# Recognition of a cupin strand surface by a helical minibinder

The surface this binder covers is a stretch of β-strands, rich in aromatic and aliphatic side chains and edged with charged ones. It belongs to a cupin domain-containing protein from an Altiarchaeota archaeon. All structures and binding outcomes here are predicted rather than measured.

Target sequence: MGEWKDLRNGIRIKSLAKDPARGIQMDIIKLAPGLDDPPHWHNGFEWVYILEGGLEDDNGVHKKGDFLLNYKDQRHKVRTKDGCTALIVWTGSVRSTP

Starting 73-residue binder: QELLFPFLPREEARRLLRRFLRALLEETGDPREVRRLIEGIRRVLPPEVLEDFADVIEEVERELDRRERRERQ

This is the structural model for those sequences.
């Protein structure tokens, strides 16, 4: 169980596991209430299970109990009114350009 | 865009799913949350991918059943 760290403005992460050989990590991520994150592009897949609150992206509104799948090179534009906590598996980074 | 699982080796994807489900159980302590995640996975993933995961999901479901039985004692 790791410590909470800032990933970027309004987003904190707590690492649960890493697989350095595959460049994959498993984390708890927290999005602050009112976050309107700039668009980002994934460097690999991302599995998301929403634990608390919810988020809105290009595919709609997602809330506690929802499982989401984001693909490599997919544009992802996320906002949340009330905040969101999720369990994620991903490659540990995103890009600010396509 | 392309489907997720063609880009991960099959056995790596299966191990990762097992770890994901078990991490949720550890973080929440709640078998019902894990069952909800499994149902979400079944709704989101293509049938051919779900076939590759069937035994992993079943393994985890049996573990949930055992945990629930112990908690009732």
């Amino acid at each position: 169980m790791g410590e909470w760290k800032d990933l970027r403005n309004g987003i904190r992460i707590k690492s649960l596991a890493k697989d350095p050989a595959r460049g994959i990590q498993m984390d708890i991520i927290k999005l602050a209430p009112g976050l309107d994150d700039p668009p980002h592009w994934h460097n690999g897949f991302e599995w998301v299970y929403i634990l608390e609150g919810g988020l809105e992206d290009d595919n709609g509104v997602h809330k506690k109990g929802d499982f989401l799948l984001n693909y490599k090179d997919q544009r992802h534009k996320v906002r949340t009114k009330d905040g969101c906590t999720a369990l994620i598996v991903w490659t540990g980074s995103v890009r600010s350009t396509p | 865009q392309e489907l997720l699982f063609p880009f991960l080796p099959r056995e790596e994807a299966r191990r990762l799913l097992r770890r994901f489900l078990r991490a949720l159980l550890e973080e929440t302590g709640d078998p019902r949350e894990v069952r909800r995640l499994i149902e979400g996975i079944r709704r989101v993933l293509p049938p051919e991918v779900l076939e590759d995961f069937a035994d992993v999901i079943e393994e985890v479901e049996r573990e949930l059943d055992r945990r629930e039985r112990r908690e009732r004692q």

Each candidate is made from, and compared with, the best design so far, called the template.

## The helices and the aromatic patch

L16V/L24M alters binder helix 1, where L16 rests against target I24, F45, W47 and V89, and L24 against target Y49 and L87. The prediction in short: likely much worse binding. No reliable complex emerges. Valine may fall short of the patch, although the methionine could also be responsible.

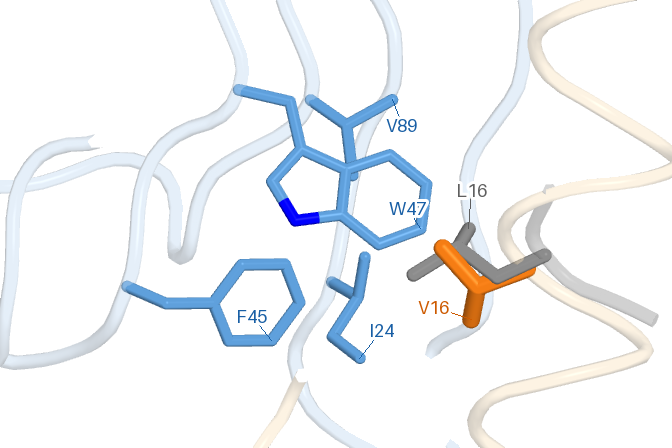
L16V beside target I24, F45, W47 and V89, with the old side chain gray, the new one orange and target residues blue. Dashes in these pictures mark polar contacts in a single prediction; the text counts only contacts that most of the models share.

G40W/I41Y puts aromatic rings on helix 2, where G40 grazes target F67 and I41 sits against it. The variant is predicted to bind far less strongly. Its placement is uncertain, perhaps because the helix lies too close to the strands for so much bulk.

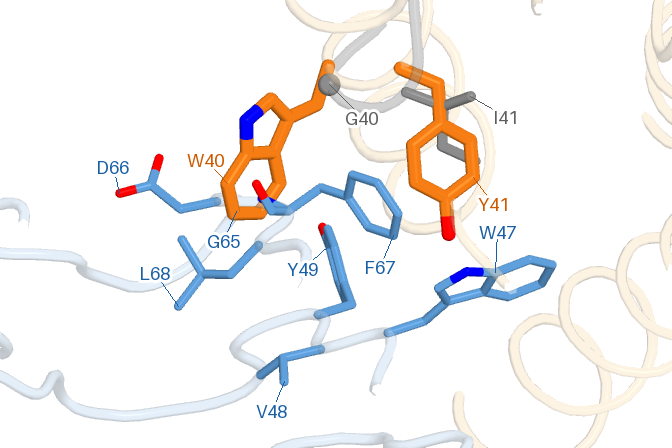
G40W/I41Y with target W47, Y49, G65 and F67.

E12A/L37E replaces E12, which forms a salt bridge with target R22 near the like-charged D19, and L37, which contacts target Y49 and F67. The binder is predicted to lose much of its affinity, and its position is unresolved. Both a lost ion pair and a carboxylate against aromatic rings are plausible costs.

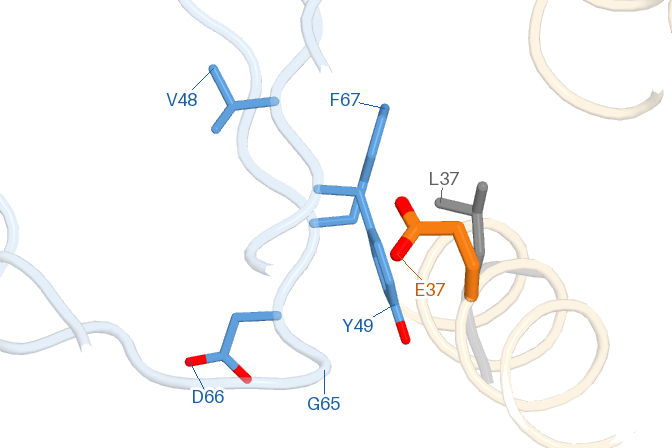
L37E with target Y49 and F67.

## The N-terminal loop and neighboring helix positions

F7Y/V44I changes loop residue F7, which meets target F45, and helix 2 residue V44, which meets target F67 and L69. The predicted result is much weaker binding. No dependable binding mode appears, and the old contacts do not explain so large an effect from conservative substitutions.

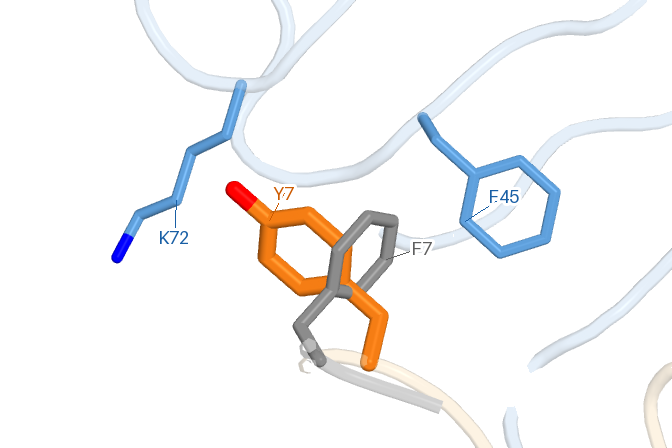
F7Y with target F45 and K72.

Q1K/L17E introduces charges at Q1, against target Y71, and at L17 in helix 1, against target W47. This candidate is expected to bind far more weakly and cannot be placed with confidence. Stripping water from a glutamate beside the tryptophan may be costly, though the lysine's share is unknown.

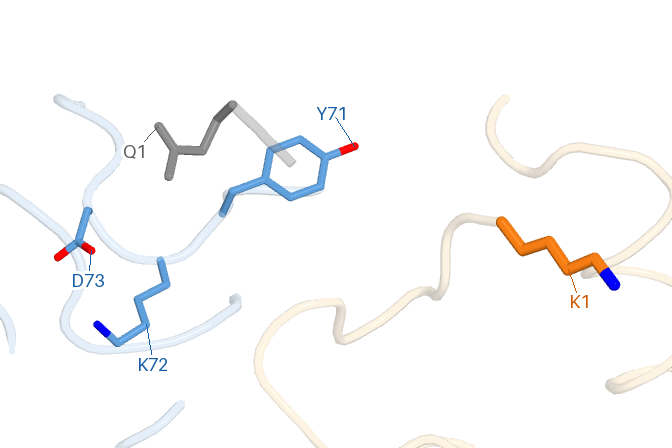
Q1K with target Y71, K72 and D73.

L3Y/F20I replaces L3, which brushes target Y71, and F20, which reaches from helix 1 among target M26, W47, Y49, F67, L87, I88 and V89. Predicted affinity falls sharply, with no settled complex. A shorter, branched side chain may fill that hydrophobic site poorly, although F20I is not tested alone.

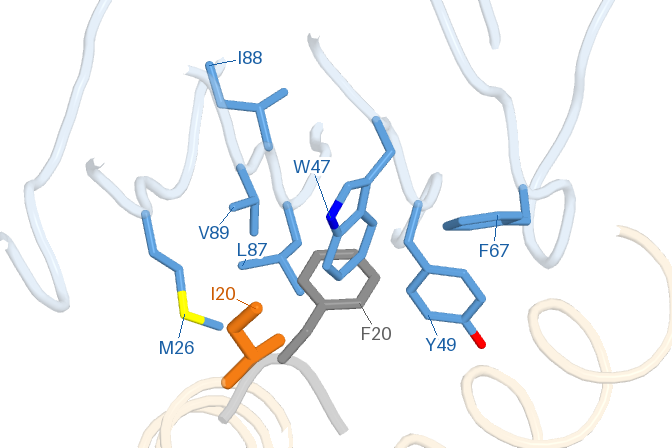
F20I among target M26, W47, Y49, F67 and L87.

F5L/E12G removes the F5 ring from target W47 and the E12 carboxylate from target R22. In short, predicted binding is much worse. The geometry is undetermined. Both alanine and glycine at position 12 forfeit the salt bridge, a possible shared cause, but each comes with another substitution.

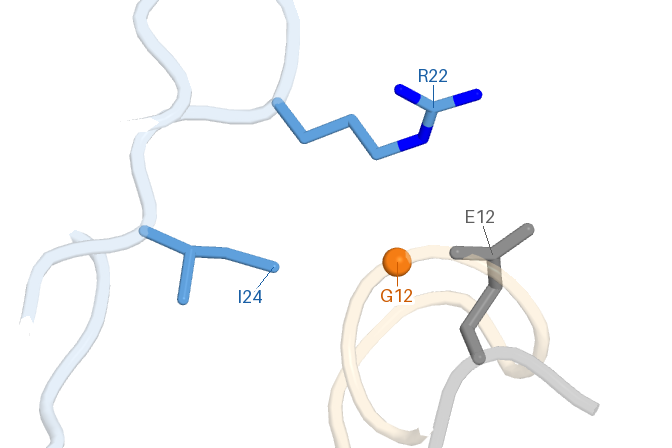
E12G with target R22 and I24.

L8Y/R36F changes loop residue L8, against target F45, and helix 2 residue R36, which skims target Y49 and G65. The variant is expected to bind much less tightly. It has no trustworthy placement; rigid rings may fit badly where more flexible side chains lie.

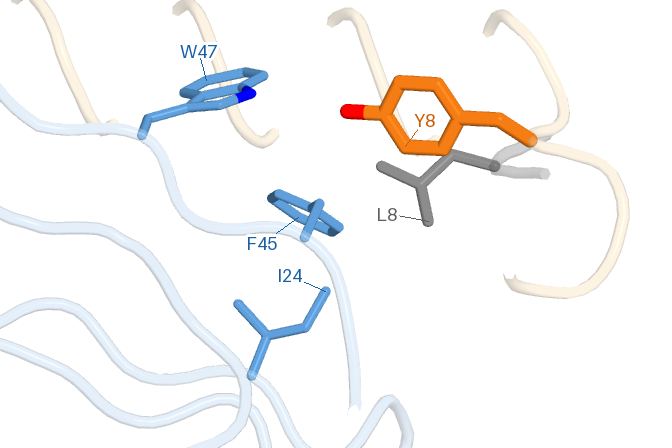
L8Y with target I24, F45 and W47.

## The helix faces along the strands

R19A/L24F shortens R19, in slight contact with target A17 and M26, and enlarges L24, against target Y49 and L87. The binder is expected to lose considerable affinity, and no clear arrangement is found. Together with L24M, this suggests that the site prefers leucine's shape, though neither substitution is isolated.

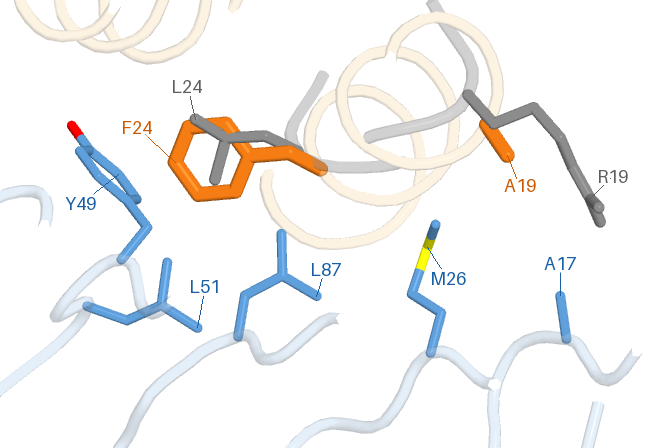
R19A/L24F with target A17, M26, Y49 and L87.

R19A/G40S pairs the same truncation near target A17 and M26 with a serine at G40, which only grazes target F67. The computed verdict is much better binding, and this candidate becomes the template.

Binder S40 now lies against target F67 and hydrogen-bonds to the backbone of G65 and F67, while A19 stays in light contact with target M26. Elsewhere, binder E33 settles against target Y49, F20 loses target M26, and R36 approaches the like-charged target K64. A small hydroxyl-bearing side chain plausibly suits a narrow gap over exposed backbone, although R19A may contribute too.

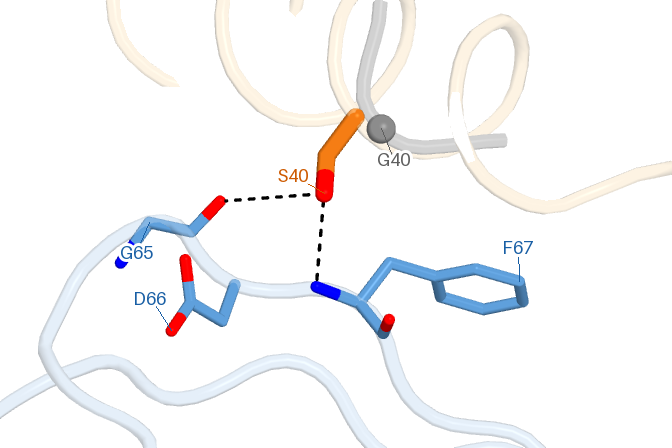
G40S with target G65, D66 and F67.

S40V/R43N replaces that hydrogen-bonding serine along with R43, which brushes target G65. The variant is predicted to bind far less strongly, and its position is uncertain. Valine's branched side chain cannot make the serine's hydrogen bonds and may crowd the strand; the asparagine's effect cannot be separated.

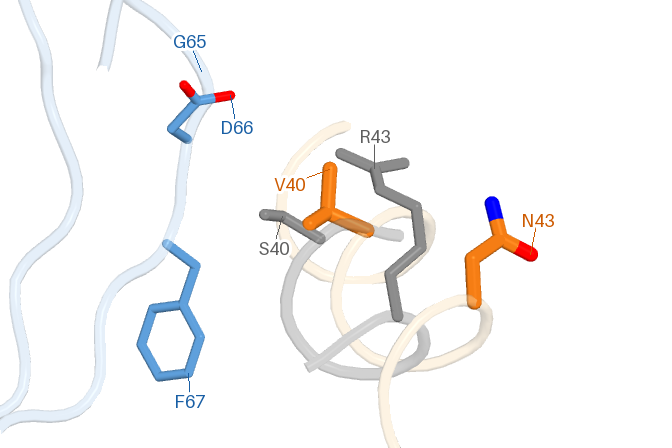
S40V/R43N with target G65, D66 and F67.

L37F/R43Q enlarges L37, against target Y49 and F67, and neutralizes R43 near target G65. Modelled affinity drops steeply, leaving no reliable complex. With L37E, this hints that position 37 needs both a nonpolar character and moderate size. However, both candidates lacking R43 also fare poorly.

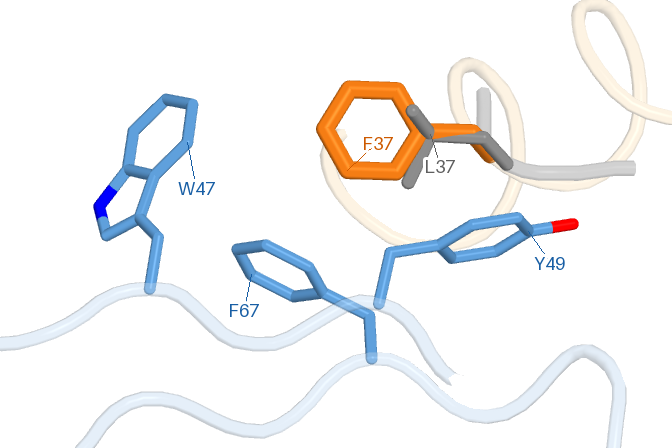
L37F with target W47, Y49 and F67.

L16M/V44F changes binder L16, against target I24, F45, W47 and V89, and V44, against target F67 and L69. The expected outcome is much worse binding. No convincing fit emerges, possibly because longer or larger side chains push the helices off the surface.

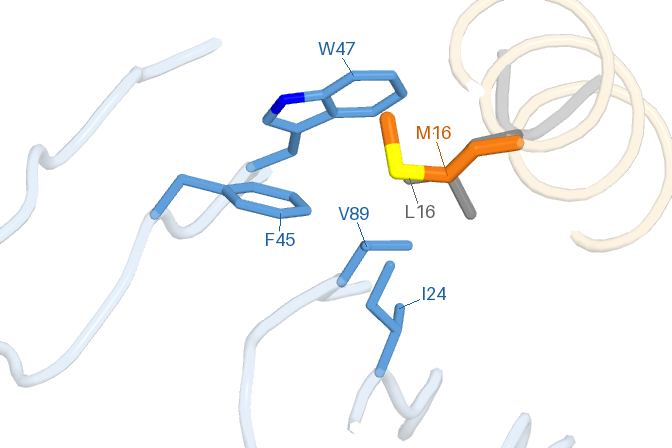
L16M with target I24, F45, W47 and V89.

## The rim and the adjoining hydrophobic patch

L4R/L8A alters the N-terminal loop, where the template's L4 contacts target L69 and its L8 contacts target I24 and F45. This candidate is predicted to bind far more weakly. Neither new residue keeps a steady contact. Binder P6, F7 and F20 pick up target Y71, F45 and M26, respectively, while binder L16 loses target V89. The rearrangement apparently cannot replace the leucines' nonpolar cover.

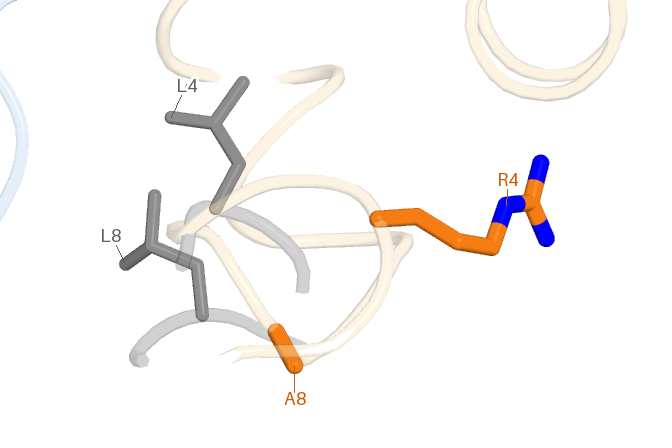
L4R/L8A, with no target residue near enough to be drawn.

L16F/A19L enlarges binder L16, amid target I24, F45, W47 and V89, and A19, at the fringe of target M26. The binder is predicted to lose much of its affinity and has no well-defined placement. Valine, methionine and phenylalanine at position 16 all accompany large losses, suggesting a site shaped for leucine, though each has a partner substitution.

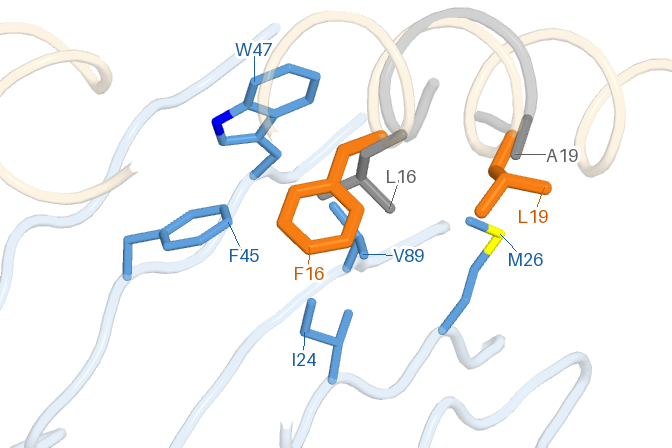
L16F/A19L with target I24, M26, F45, W47 and V89.

F7L/E33K changes F7, which in this template rests on target K72, and E33, which hydrogen-bonds to and lies against target Y49 and forms a salt bridge with K64. In brief, modelled binding is much worse. L7 makes no lasting contact, and K33 only skims target Y49. Binder L8 loses target I24 and S40 its bond to the F67 backbone, while F20 regains target M26 and L37 gains a backbone hydrogen bond with Y49. The charge reversal and the lost ring may both weaken the rim.

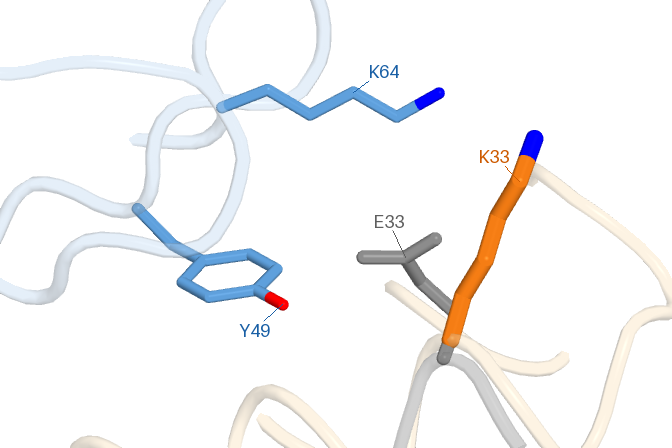
E33K with target Y49 and K64.

P6F/L45M changes two loop residues: P6, which has no steady target contact, and L45, which follows helix 2 and touches target L69. The variant is predicted to bind more strongly and becomes the template.

Binder F6 now lies against target F45, W47 and L69, M45 reaches target W47 and F67, and F53 in helix 3 also meets W47. Binder R36 no longer sits close to target K64, although S40 gives up its bond to the F67 backbone. Fuller enclosure of the target's tryptophan is a plausible reason for the gain, which belongs to the two substitutions jointly.

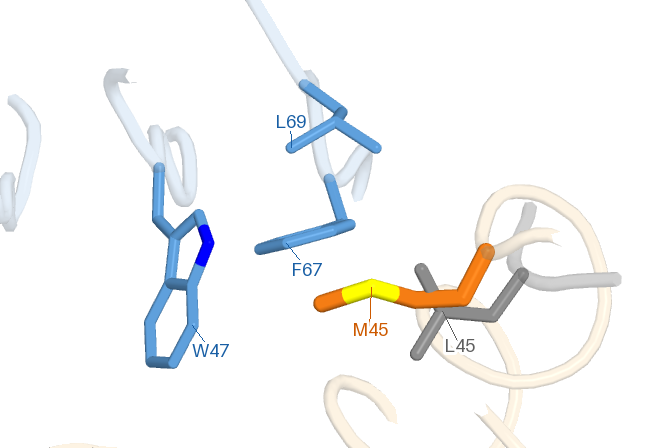
L45M with target W47, F67 and L69.

## The assembled interface

The best design carries P6F/R19A/G40S/L45M and is predicted to bind far better than the starting binder, with a confidently modelled interface.

Final sequence: QELLFFFLPREEARRLLRAFLRALLEETGDPREVRRLIESIRRVMPPEVLEDFADVIEEVERELDRRERRERQ

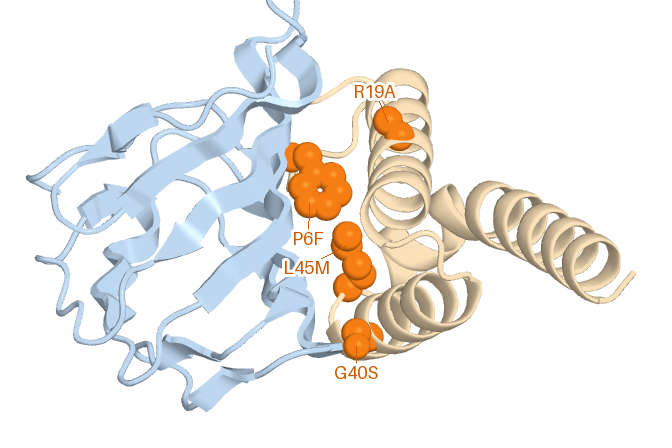
The final complex, with the target pale blue, the binder pale orange and the side chains that differ from the start as orange spheres.

The predictions favor a closely fitted hydrophobic face over target F45, W47, Y49 and F67. On the binder, this means phenylalanine at 20, leucines at 16, 17, 24 and 37, and aliphatic side chains at 41 and 44. The loops extend that face through L8, F6 and M45. At the margins, the favored binder has glutamates at 12 and 33, facing target R22 and Y49, and a serine at 40 that reaches the target backbone, accompanied by alanine at 19.

Because substitutions come in pairs, these preferences for single positions remain inferences. Taken together, the predictions argue against putting charge in the hydrophobic face, reshaping its well-fitted side chains, removing the marginal glutamates or the N-terminal loop's leucines, and placing a bulky or branched residue at 40.